Q: What is the target?

A: It is a DUF6908 domain-containing protein from Halobacteria, possibly just one domain of it. The site is a face of beta strands and their neighboring loops, and the binder is a nanobody.

Q: The target sequence is: MEAIKEILASLGIESIEEMTVNESYTIEVYGYEDLTIEKIGPSRVSVAHHYVQRGDLMSDPEIVFHIDNGEWRPVRYTQHPGIHQHNPAGVDVEDFVTQWCENIREQGFVDAAKEMSEGC

The starting nanobody is: QVQLVESGGGLVQAGGSLRLSCAASGFTGSITYMYWYRQAPGKEREWVAAIDLYTGYTEYADSVKGRFTISRDNAKNTVYLQMNSLKPEDTAVYYCYVKNREKYWGQGTQVTVSA

Structure prediction before any mutation:
């Protein structure tokens, strides 16, 4: 999750413990679905691309991470309309997460986060 | 129209119990997370408890762990907050909260714990 950690660091957040519950950041890059990072509990962060379909907020994808001593364990994976996986011990999506982090960087979300911190 | 309606607040003596309910209506998409927050007079609203409605996973603020239990009835789109061993410090307006496309707050229900 290095790209996500880079985004948070650009926003002045060095660890998840610095965020309050429901603190969220939405990163916009033209041509791509918005990326939202939200603290959804003391030990959990949601990372998601969202789109709207017929008034409903849809995830493509959402991954919920349980964070313990800086280790990010994916525990829920959602890709609407029909993919849902969860396991508190970890879901098997490591290859997807690796590729997704690479895409997030290549699509310019890290650079966009840096611009947000400079302009507000 | 999306609505969150809290109920179950009241006056109770320290050591007592209350059960709050939050009924959600008007949502067309899935609700994944529901939260309880509270606000004491002169203080900022603070997070109390969270539940992942899909998995049933729960988390609590340290100040209420072991005393409060959040639970769900997905068929009714309702969450509950069972509050046991209540303290005067728990006196607040309790709100349920959902974030979907937008942020939705209930109107709040008053809980007053007398010494």
């Amino acid at each position: 999750m290095e790209a996500i950690k880079e985004i948070l660091a650009s926003l002045g957040i060095e660890s998840i413990e610095e965020m309050t519950v429901n603190e969220s950041y939405t990163i916009e890059v033209y041509g791509y679905e918005d990326l939202t990072i939200e603290k959804i509990g003391p030990s959990r962060v949601s990372v998601a691309h969202h789109y709207v379909q017929r008034g409903d907020l849809m995830s493509d994808p959402e991954i919920v991470f349980h964070i313990d001593n800086g280790e990010w364990r994916p525990v829920r994976y959602t890709q609407h309309p029909g993919i849902h996986q969860h396991n508190p011990a970890g879901v098997d999506v490591e290859d997807f997460v690796t590729q997704w982090c690479e895409n997030i960087r290549e699509q310019g979300f890290v650079d966009a986060a840096k611009e947000m911190s400079e302009g507000c | 129209q999306v609505q969150l309606v809290e109920s179950g607040g009241g006056l109770v003596q320290a050591g007592g119990s209350l059960r709050l309910s939050c009924a959600a209506s008007g949502f067309t998409g899935s609700i994944t997370y529901m939260y309880w927050y509270r606000q004491a007079p002169g203080k900022e609203r603070e997070w109390v408890a969270a539940i992942d409605l899909y998995t049933g996973y729960t988390e609590y603020a340290d100040s209420v762990k072991g005393r409060f239990t959040i639970s769900r009835d997905n068929a009714k789109n309702t969450v509950y907050l069972q509050m046991n061993s209540l303290k005067p410090e728990d006196t607040a307006v309790y709100y349920c909260y959902v974030k979907n496309r937008e942020k939705y707050w209930g109107q709040g229900t008053q809980v007053t714990v007398s010494a």

How should I read the results?

A: Every structure and outcome is computed rather than measured, so each statement about binding is a prediction from a modeled interface. Numbering is sequential along each chain, not by an antibody scheme. Each round alters the current lead, initially the starting design.

Q: Round 1 is Y33F/Y54R. In CDR1, Tyr33 rests on target Ile40 and hydrogen-bonds to Arg76; in CDR2, Tyr54 lies against target Arg76, His84 and His86. What happens?

A: Predicted binding is greatly reduced, and no reliable pose emerges. Placing arginine beside target Arg76 may cause repulsion, though the lost Tyr33 hydroxyl could also matter.

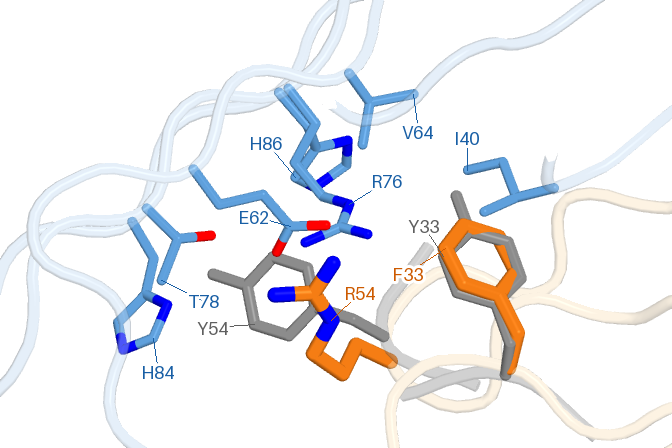
Y54R and Y33F overlaid on the earlier pose near target Ile40, Arg76 and His86, with old side chains gray, new ones orange and target residues blue. Each close-up shows one of several predicted models, with close polar atoms joined by dashes; some don't hold up in repeat predictions, and the text doesn't count them.

Q: Round 2 is Y35H/Y54I. Tyr35 in CDR1 touches target Val21, Asn22 and Ile40, hydrogen-bonding to Asn22 and the Ile40 backbone. Tyr54 again sits by target Arg76 and the histidines.

A: Predicted binding is improved, making this the current lead. His35 keeps the Asn22 bond and Ile40 contact, while Ile54 touches Arg76 and His84. Binder Asp52 and Thr55 now also press against Arg76, so smaller side chains may let CDR2 settle closer.

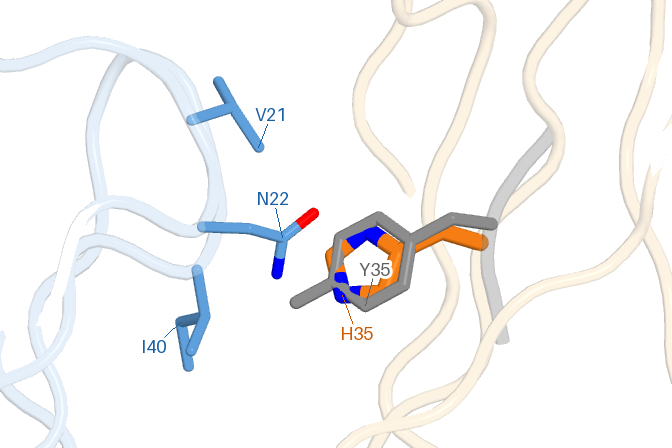
Y35H with target Val21, Asn22 and Ile40.

Q: What about D52E/Y97D in round 3? Asp52 in CDR2 forms a salt bridge with target Arg76, and Tyr97 in CDR3 leans on target Asn22.

A: This variant is much less likely to bind, by the model. Glu52 pairs with target Arg44 and Arg76, and Asp97 hydrogen-bonds to Asn22, but binder Ile54 and Thr55 come off Arg76. The added polar contacts may not repay the lost packing.

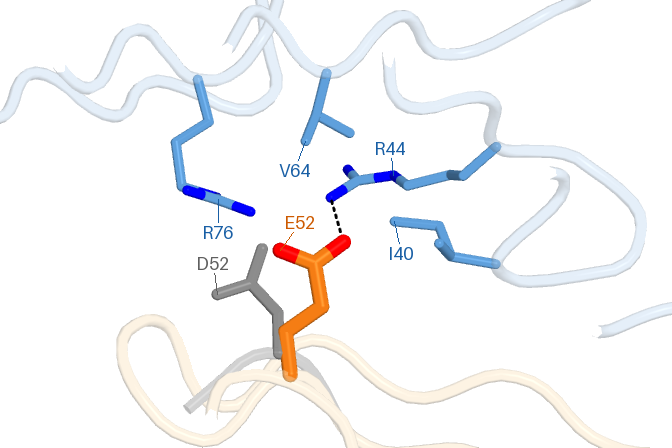
D52E with target Arg44 and Arg76.

Q: Round 4 brings G29D/Y57R. Gly29 in CDR1 just grazes target Leu57, and Tyr57 in CDR2 lies along target Arg44.

A: Predicted binding is sharply reduced, with no dependable placement. Arg57 would face another positive charge, and Asp29 might be repelled by target Asp56.

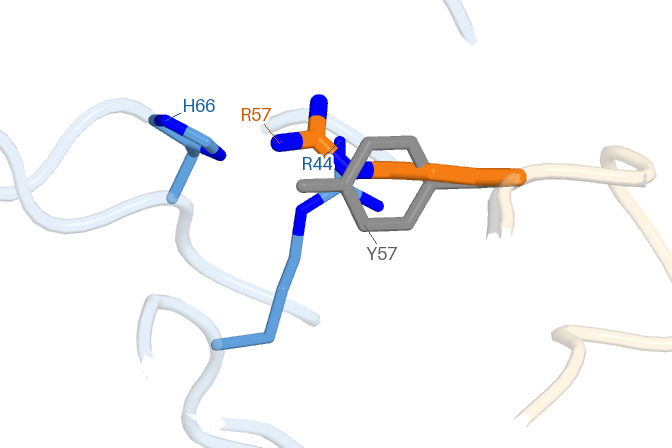
Y57R overlaid on the earlier pose, with target Arg44 and His66.

Q: Round 5 is D52K/E59N. Asp52 pairs with target Arg76. Glu59 in CDR2 covers target Gly41, Pro42 and Ser43, hydrogen-bonding to the serine's side chain and backbone.

A: The model finds this far less likely to bind and cannot place it confidently. Lysine would turn attraction to Arg76 into repulsion, and the shorter asparagine may not reach Ser43.

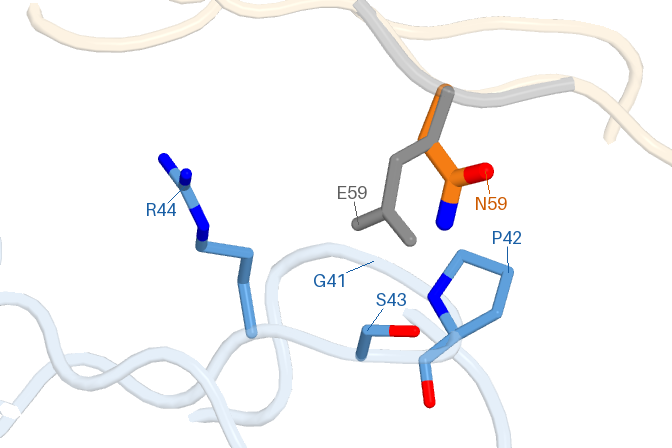
E59N overlaid on the earlier pose, with target Gly41, Pro42 and Ser43.

Q: How does T55V/R101D fare in round 6? Thr55 touches target Arg76 and His86, and Arg101 in CDR3 rests on target Leu57.

A: Predicted binding is reduced. Val55 keeps both partners, but Asp101 only brushes target Gly55 and Leu57. Binder Tyr33 gains hydrogen bonds, while His35 and Asp52 lose packing. An acid near target Asp56 may be unwelcome.

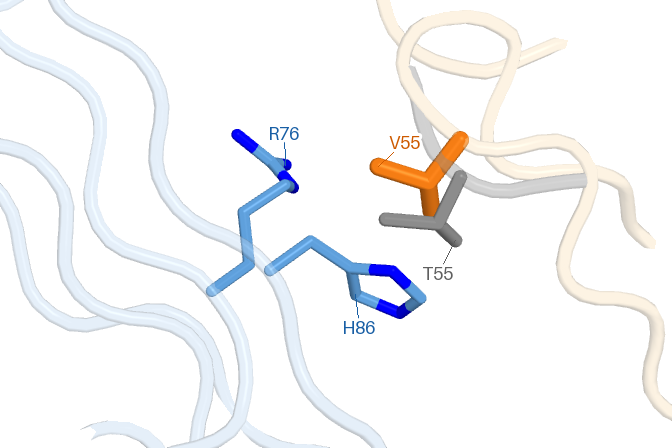
T55V with target Arg76 and His86.

Q: Round 7 combines Y33F/T55V. Tyr33 now touches only target Ile40, and Thr55 lies on target Arg76 and His86.

A: It is less likely to bind, by the model. Phe33 spreads over target Ile40, Ser46 and Val64, and Val55 keeps the old contacts, so packing does not explain the decline. Both changes remove a hydroxyl, which may suit these polar surroundings poorly.

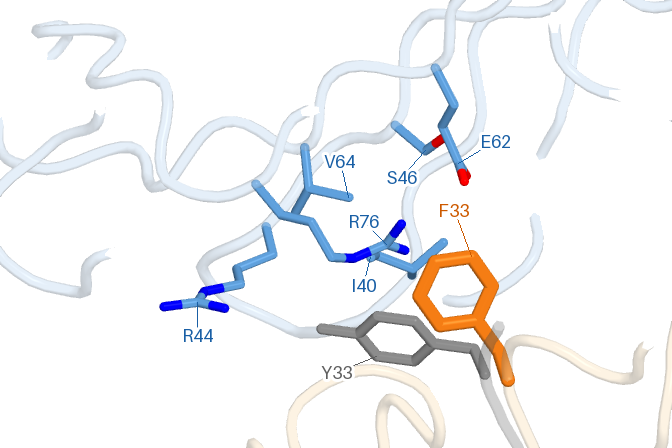
Y33F with target Ile40, Ser46 and Val64.

Q: Next is H35M/I54T, round 8. His35 hydrogen-bonds to target Asn22 and touches Ile40; Ile54 sits against target Arg76 and His84.

A: Predicted binding is heavily reduced, and the pose is uncertain. Methionine is a poor hydrogen-bonding partner for Asn22, and threonine offers less nonpolar surface. Either could be responsible.

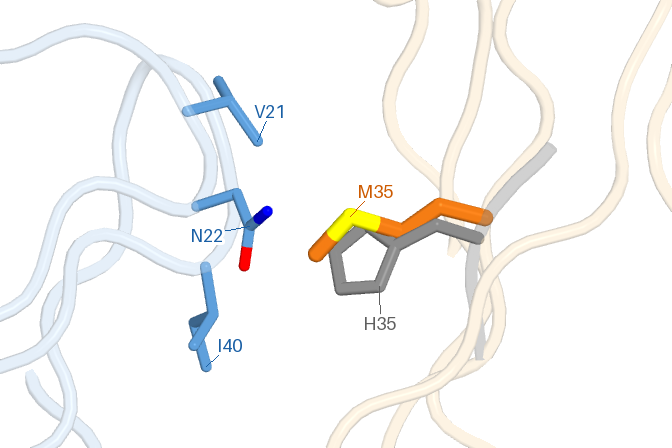
H35M overlaid on no other change's site, with target Val21, Asn22 and Ile40.

Q: Round 9 is Y33R/Y57M, replacing the tyrosines that rest on target Ile40 and Arg44, respectively.

A: By the model, it is much less likely to bind. Arg33 forms salt bridges with target Glu38 and Glu62 but lies close to Arg76. Met57 moves to Arg76 and His86, and binder Glu59 loses its bond to the Ser43 backbone. Repulsion and rearrangement may outweigh the new ion pairs.

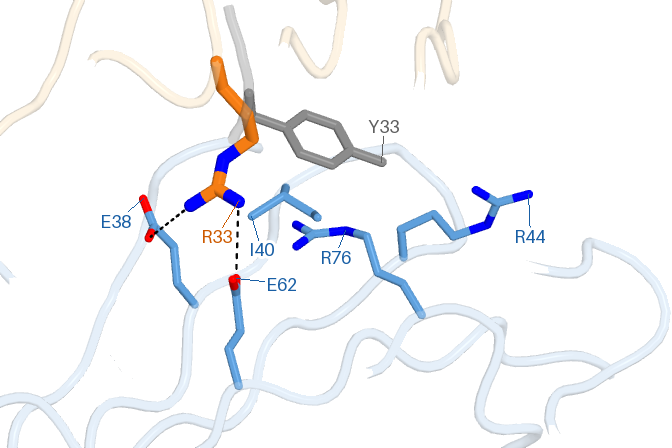
Y33R with target Glu38, Glu62 and Arg76.

Q: In round 10 we have G29H/K99R. Gly29 hardly reaches target Leu57, and Lys99 in CDR3 hydrogen-bonds to target Ser24.

A: This is more likely to bind, by the model, and becomes the current lead. His29 nestles against target Met58, His80 and Pro81, with a backbone hydrogen bond to His80. Arg99 keeps Ser24, and binder Asn100 gains bonds to target Asp56 and the Leu57 backbone. The broader interface plausibly helps, though neither change is isolated.

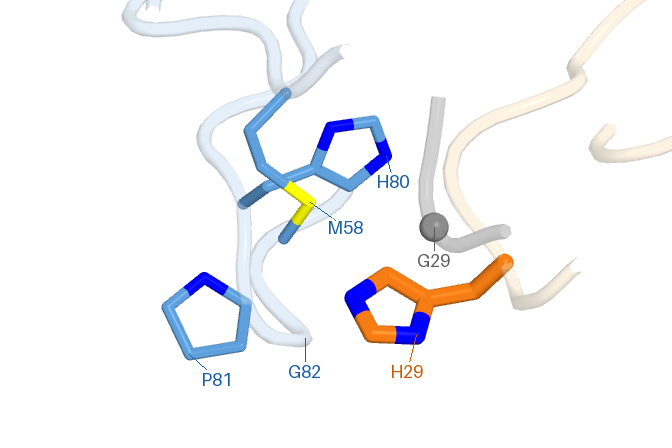
G29H with target Met58, His80 and Pro81.

Q: Round 11 is H35Y/T55D. His35 contacts target Asn22 and Ile40, and Thr55 contacts target Arg76 and His86.

A: Here predicted binding is reduced. Tyr35 recovers its original contacts and Asp55 pairs with target Arg44. However, binder His29 leaves Met58 and Pro81, and Asp52 loses packing against Arg76, suggesting a looser fit elsewhere.

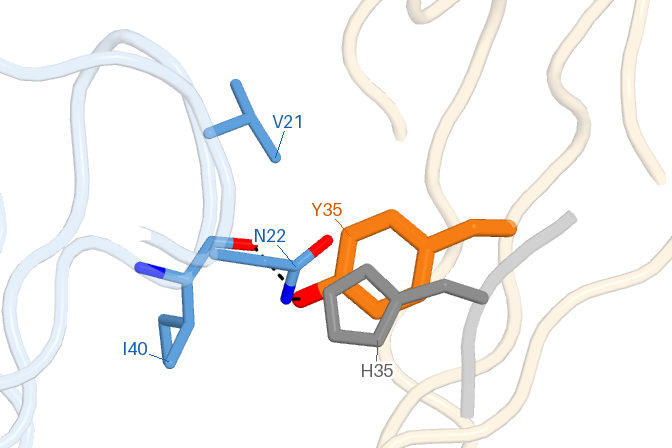
H35Y with target Val21, Asn22 and Ile40.

Q: And T32I/E59Y in round 12? Thr32 in CDR1 hydrogen-bonds to target Glu62 and Arg76, while Glu59 grips the target's Ser43 loop.

A: The result is far less likely to bind, by the model. Ile32 makes only glancing contact. Tyr59 hydrogen-bonds to target Arg44 but gives up Ser43. Losing polar anchors in both places is the probable cost.

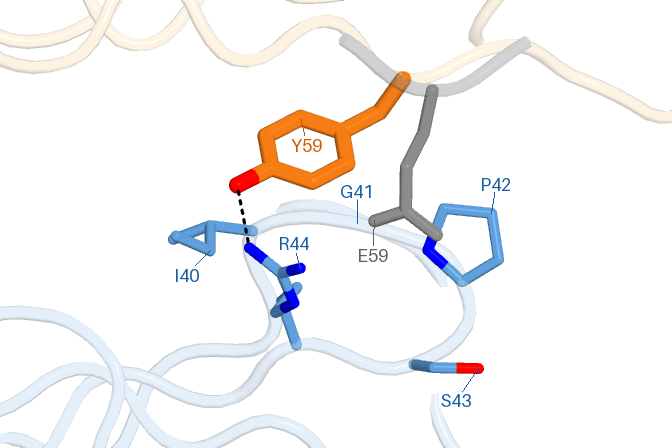
E59Y with target Pro42, Ser43 and Arg44.

Q: Round 13 is H29G/I54G. His29 lies on target Met58, His80 and Pro81, and Ile54 on target Arg76 and His84.

A: Predicted binding is greatly reduced. Neither glycine holds a lasting contact, and binder Asp52 and Thr55 lose packing against Arg76. Removing the side chains probably leaves gaps and more flexible loops.

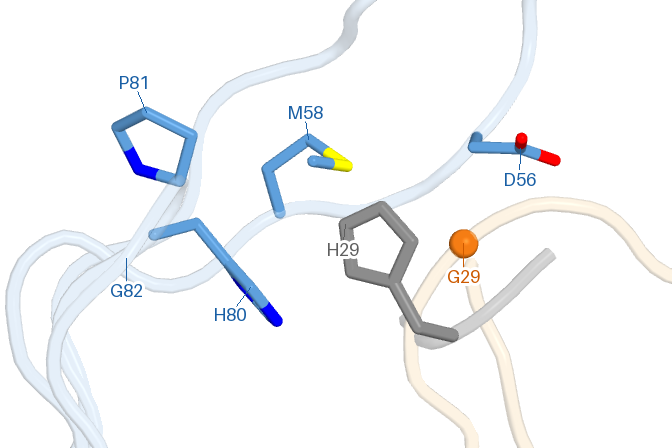
H29G with target Met58, His80 and Pro81.

Q: Round 14 pairs H35V/E59Y. His35 hydrogen-bonds to target Asn22, and Glu59 to target Ser43.

A: The model rates it much less likely to bind and yields no trustworthy pose. Valine's side chain cannot hydrogen-bond, and tyrosine failed to hold Ser43 in round 12, so both attachments may be lost.

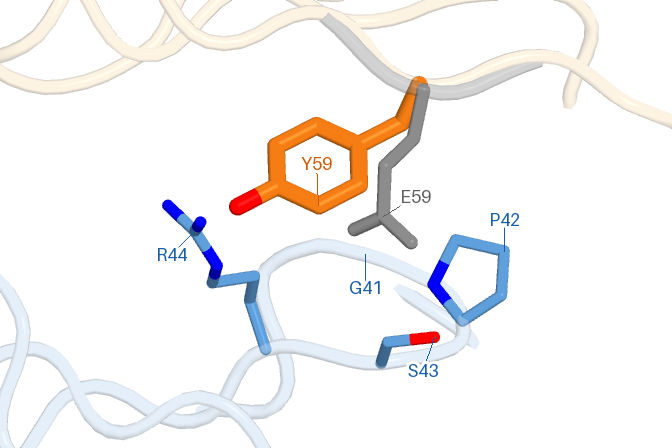
E59Y overlaid on the earlier pose, with target Pro42, Ser43 and Arg44.

Q: What follows from D52Y/R99Y in round 15? Asp52 pairs with target Arg76, and Arg99 hydrogen-bonds to target Ser24.

A: Predicted binding is steeply reduced. The nanobody shifts, bringing Tyr52 to target His50, Ser59 and Glu62, while Tyr99 merely rests on Ser24. Exchanging the Arg76 salt bridge for a bulky ring may dislodge it.

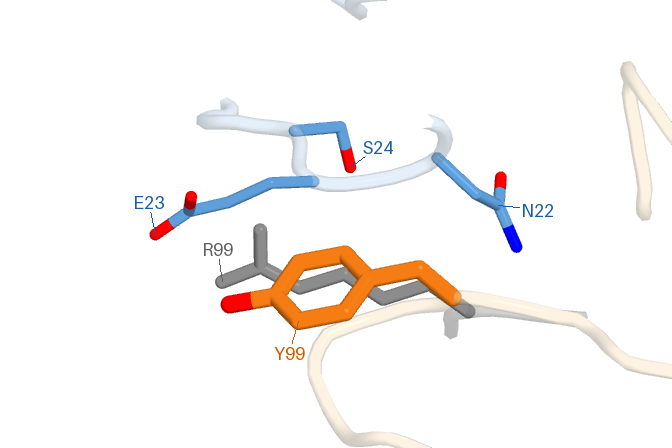
R99Y with target Asn22, Glu23 and Ser24, the old binder overlaid on the new pose.

Q: Round 16 is H29Y/D52S. His29 touches target Met58, His80 and Pro81; Asp52 is the partner of target Arg76.

A: It is far less likely to bind, by the model, and its placement is unresolved. Serine cannot form the salt bridge, and tyrosine may be too large for the histidine's spot.

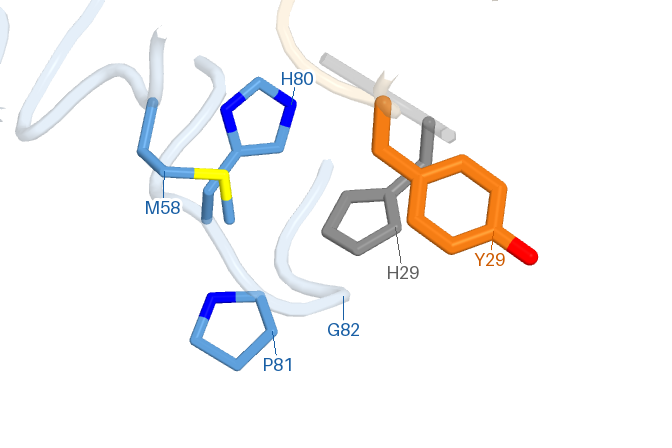
H29Y overlaid on the earlier pose, with target Met58, His80 and Pro81.

Q: Round 17 brings Y57K/R101Y. Tyr57 lies along target Arg44, and Arg101 now touches target Val52.

A: Predicted binding is strongly reduced, with no convincing pose. As in round 4, a positive charge would face Arg44, although Tyr101 may contribute too.

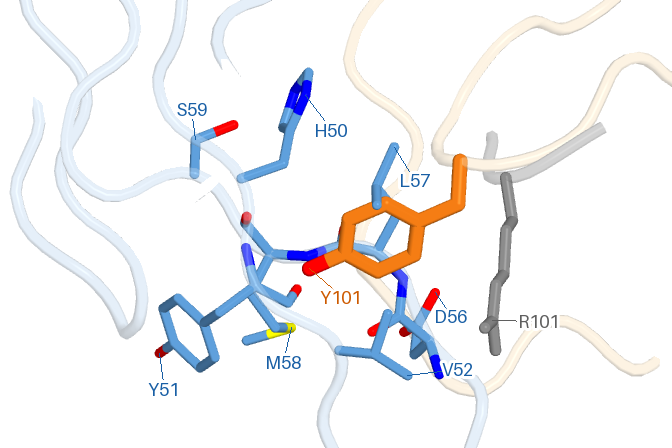
R101Y overlaid on the earlier pose, with target Val52, Asp56 and Leu57.

Q: Round 18 is N100H/R101T, both in CDR3. Asn100 hydrogen-bonds to target Asp56 and the Leu57 backbone, and Arg101 rests on target Val52.

A: Predicted binding is improved, so this becomes the current lead. His100 keeps those bonds and adds packing against Asp56 and Leu57, and Thr101 also touches Leu57. A snugger fit on this loop may outweigh binder His29 leaving Met58 and Pro81 and Thr28 losing its Asp56 bond.

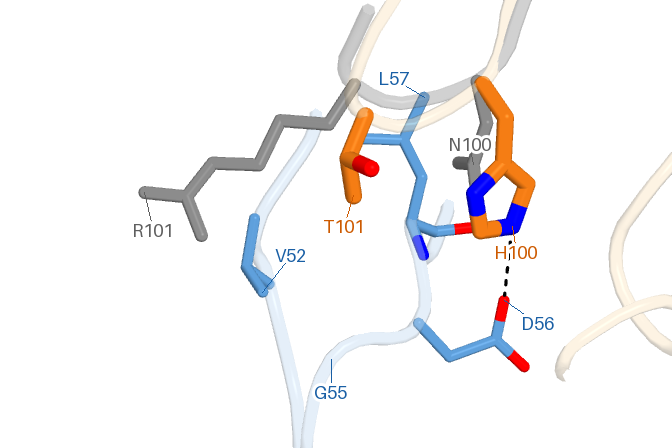
N100H and R101T with target Val52, Asp56 and Leu57.

Q: Which design is best overall?

A: The round 18 design, carrying Y35H/Y54I, G29H/K99R and N100H/R101T. By the model, it is far more likely to bind than the start, and its predicted interface is confident.

Its sequence is: QVQLVESGGGLVQAGGSLRLSCAASGFTHSITYMHWYRQAPGKEREWVAAIDLITGYTEYADSVKGRFTISRDNAKNTVYLQMNSLKPEDTAVYYCYVRHTEKYWGQGTQVTVSA

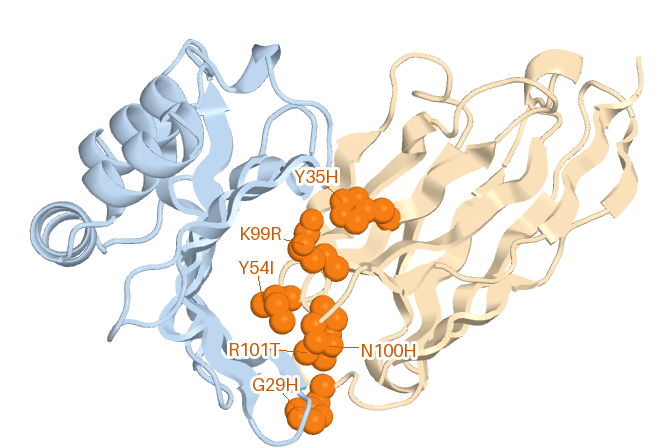
The final complex, with the target pale blue, the binder pale orange and side chains that differ from the start as orange spheres.

Q: What does this target want from a binder?

A: Changes came in pairs, so individual preferences are inferences. Around target Arg76, the predictions favor a short acid at binder position 52, a hydroxyl at Thr32, and compact packing from Ile54 and Thr55. They favor Tyr57 along target Arg44, Glu59 bonding to Ser43, and Tyr33 on Ile40.

Target Asn22 suits hydrogen bonding from binder His35 and framework Tyr37, with Tyr97 alongside and framework Trp47 covering target Val21 and Pro42. Binder Arg99 reaches target Ser24 and Glu38. The target's Asp56 and Leu57 favor hydrogen-bonding partners and close packing, supplied by binder His29, Ser30, His100 and Thr101.

The predictions argue against positive charges near target Arg44 and Arg76, acids near Asp56, nonpolar replacements for polar anchors, and stripping side chains down to glycine. An extra salt bridge is no assurance of better predicted binding when the surrounding fit loosens.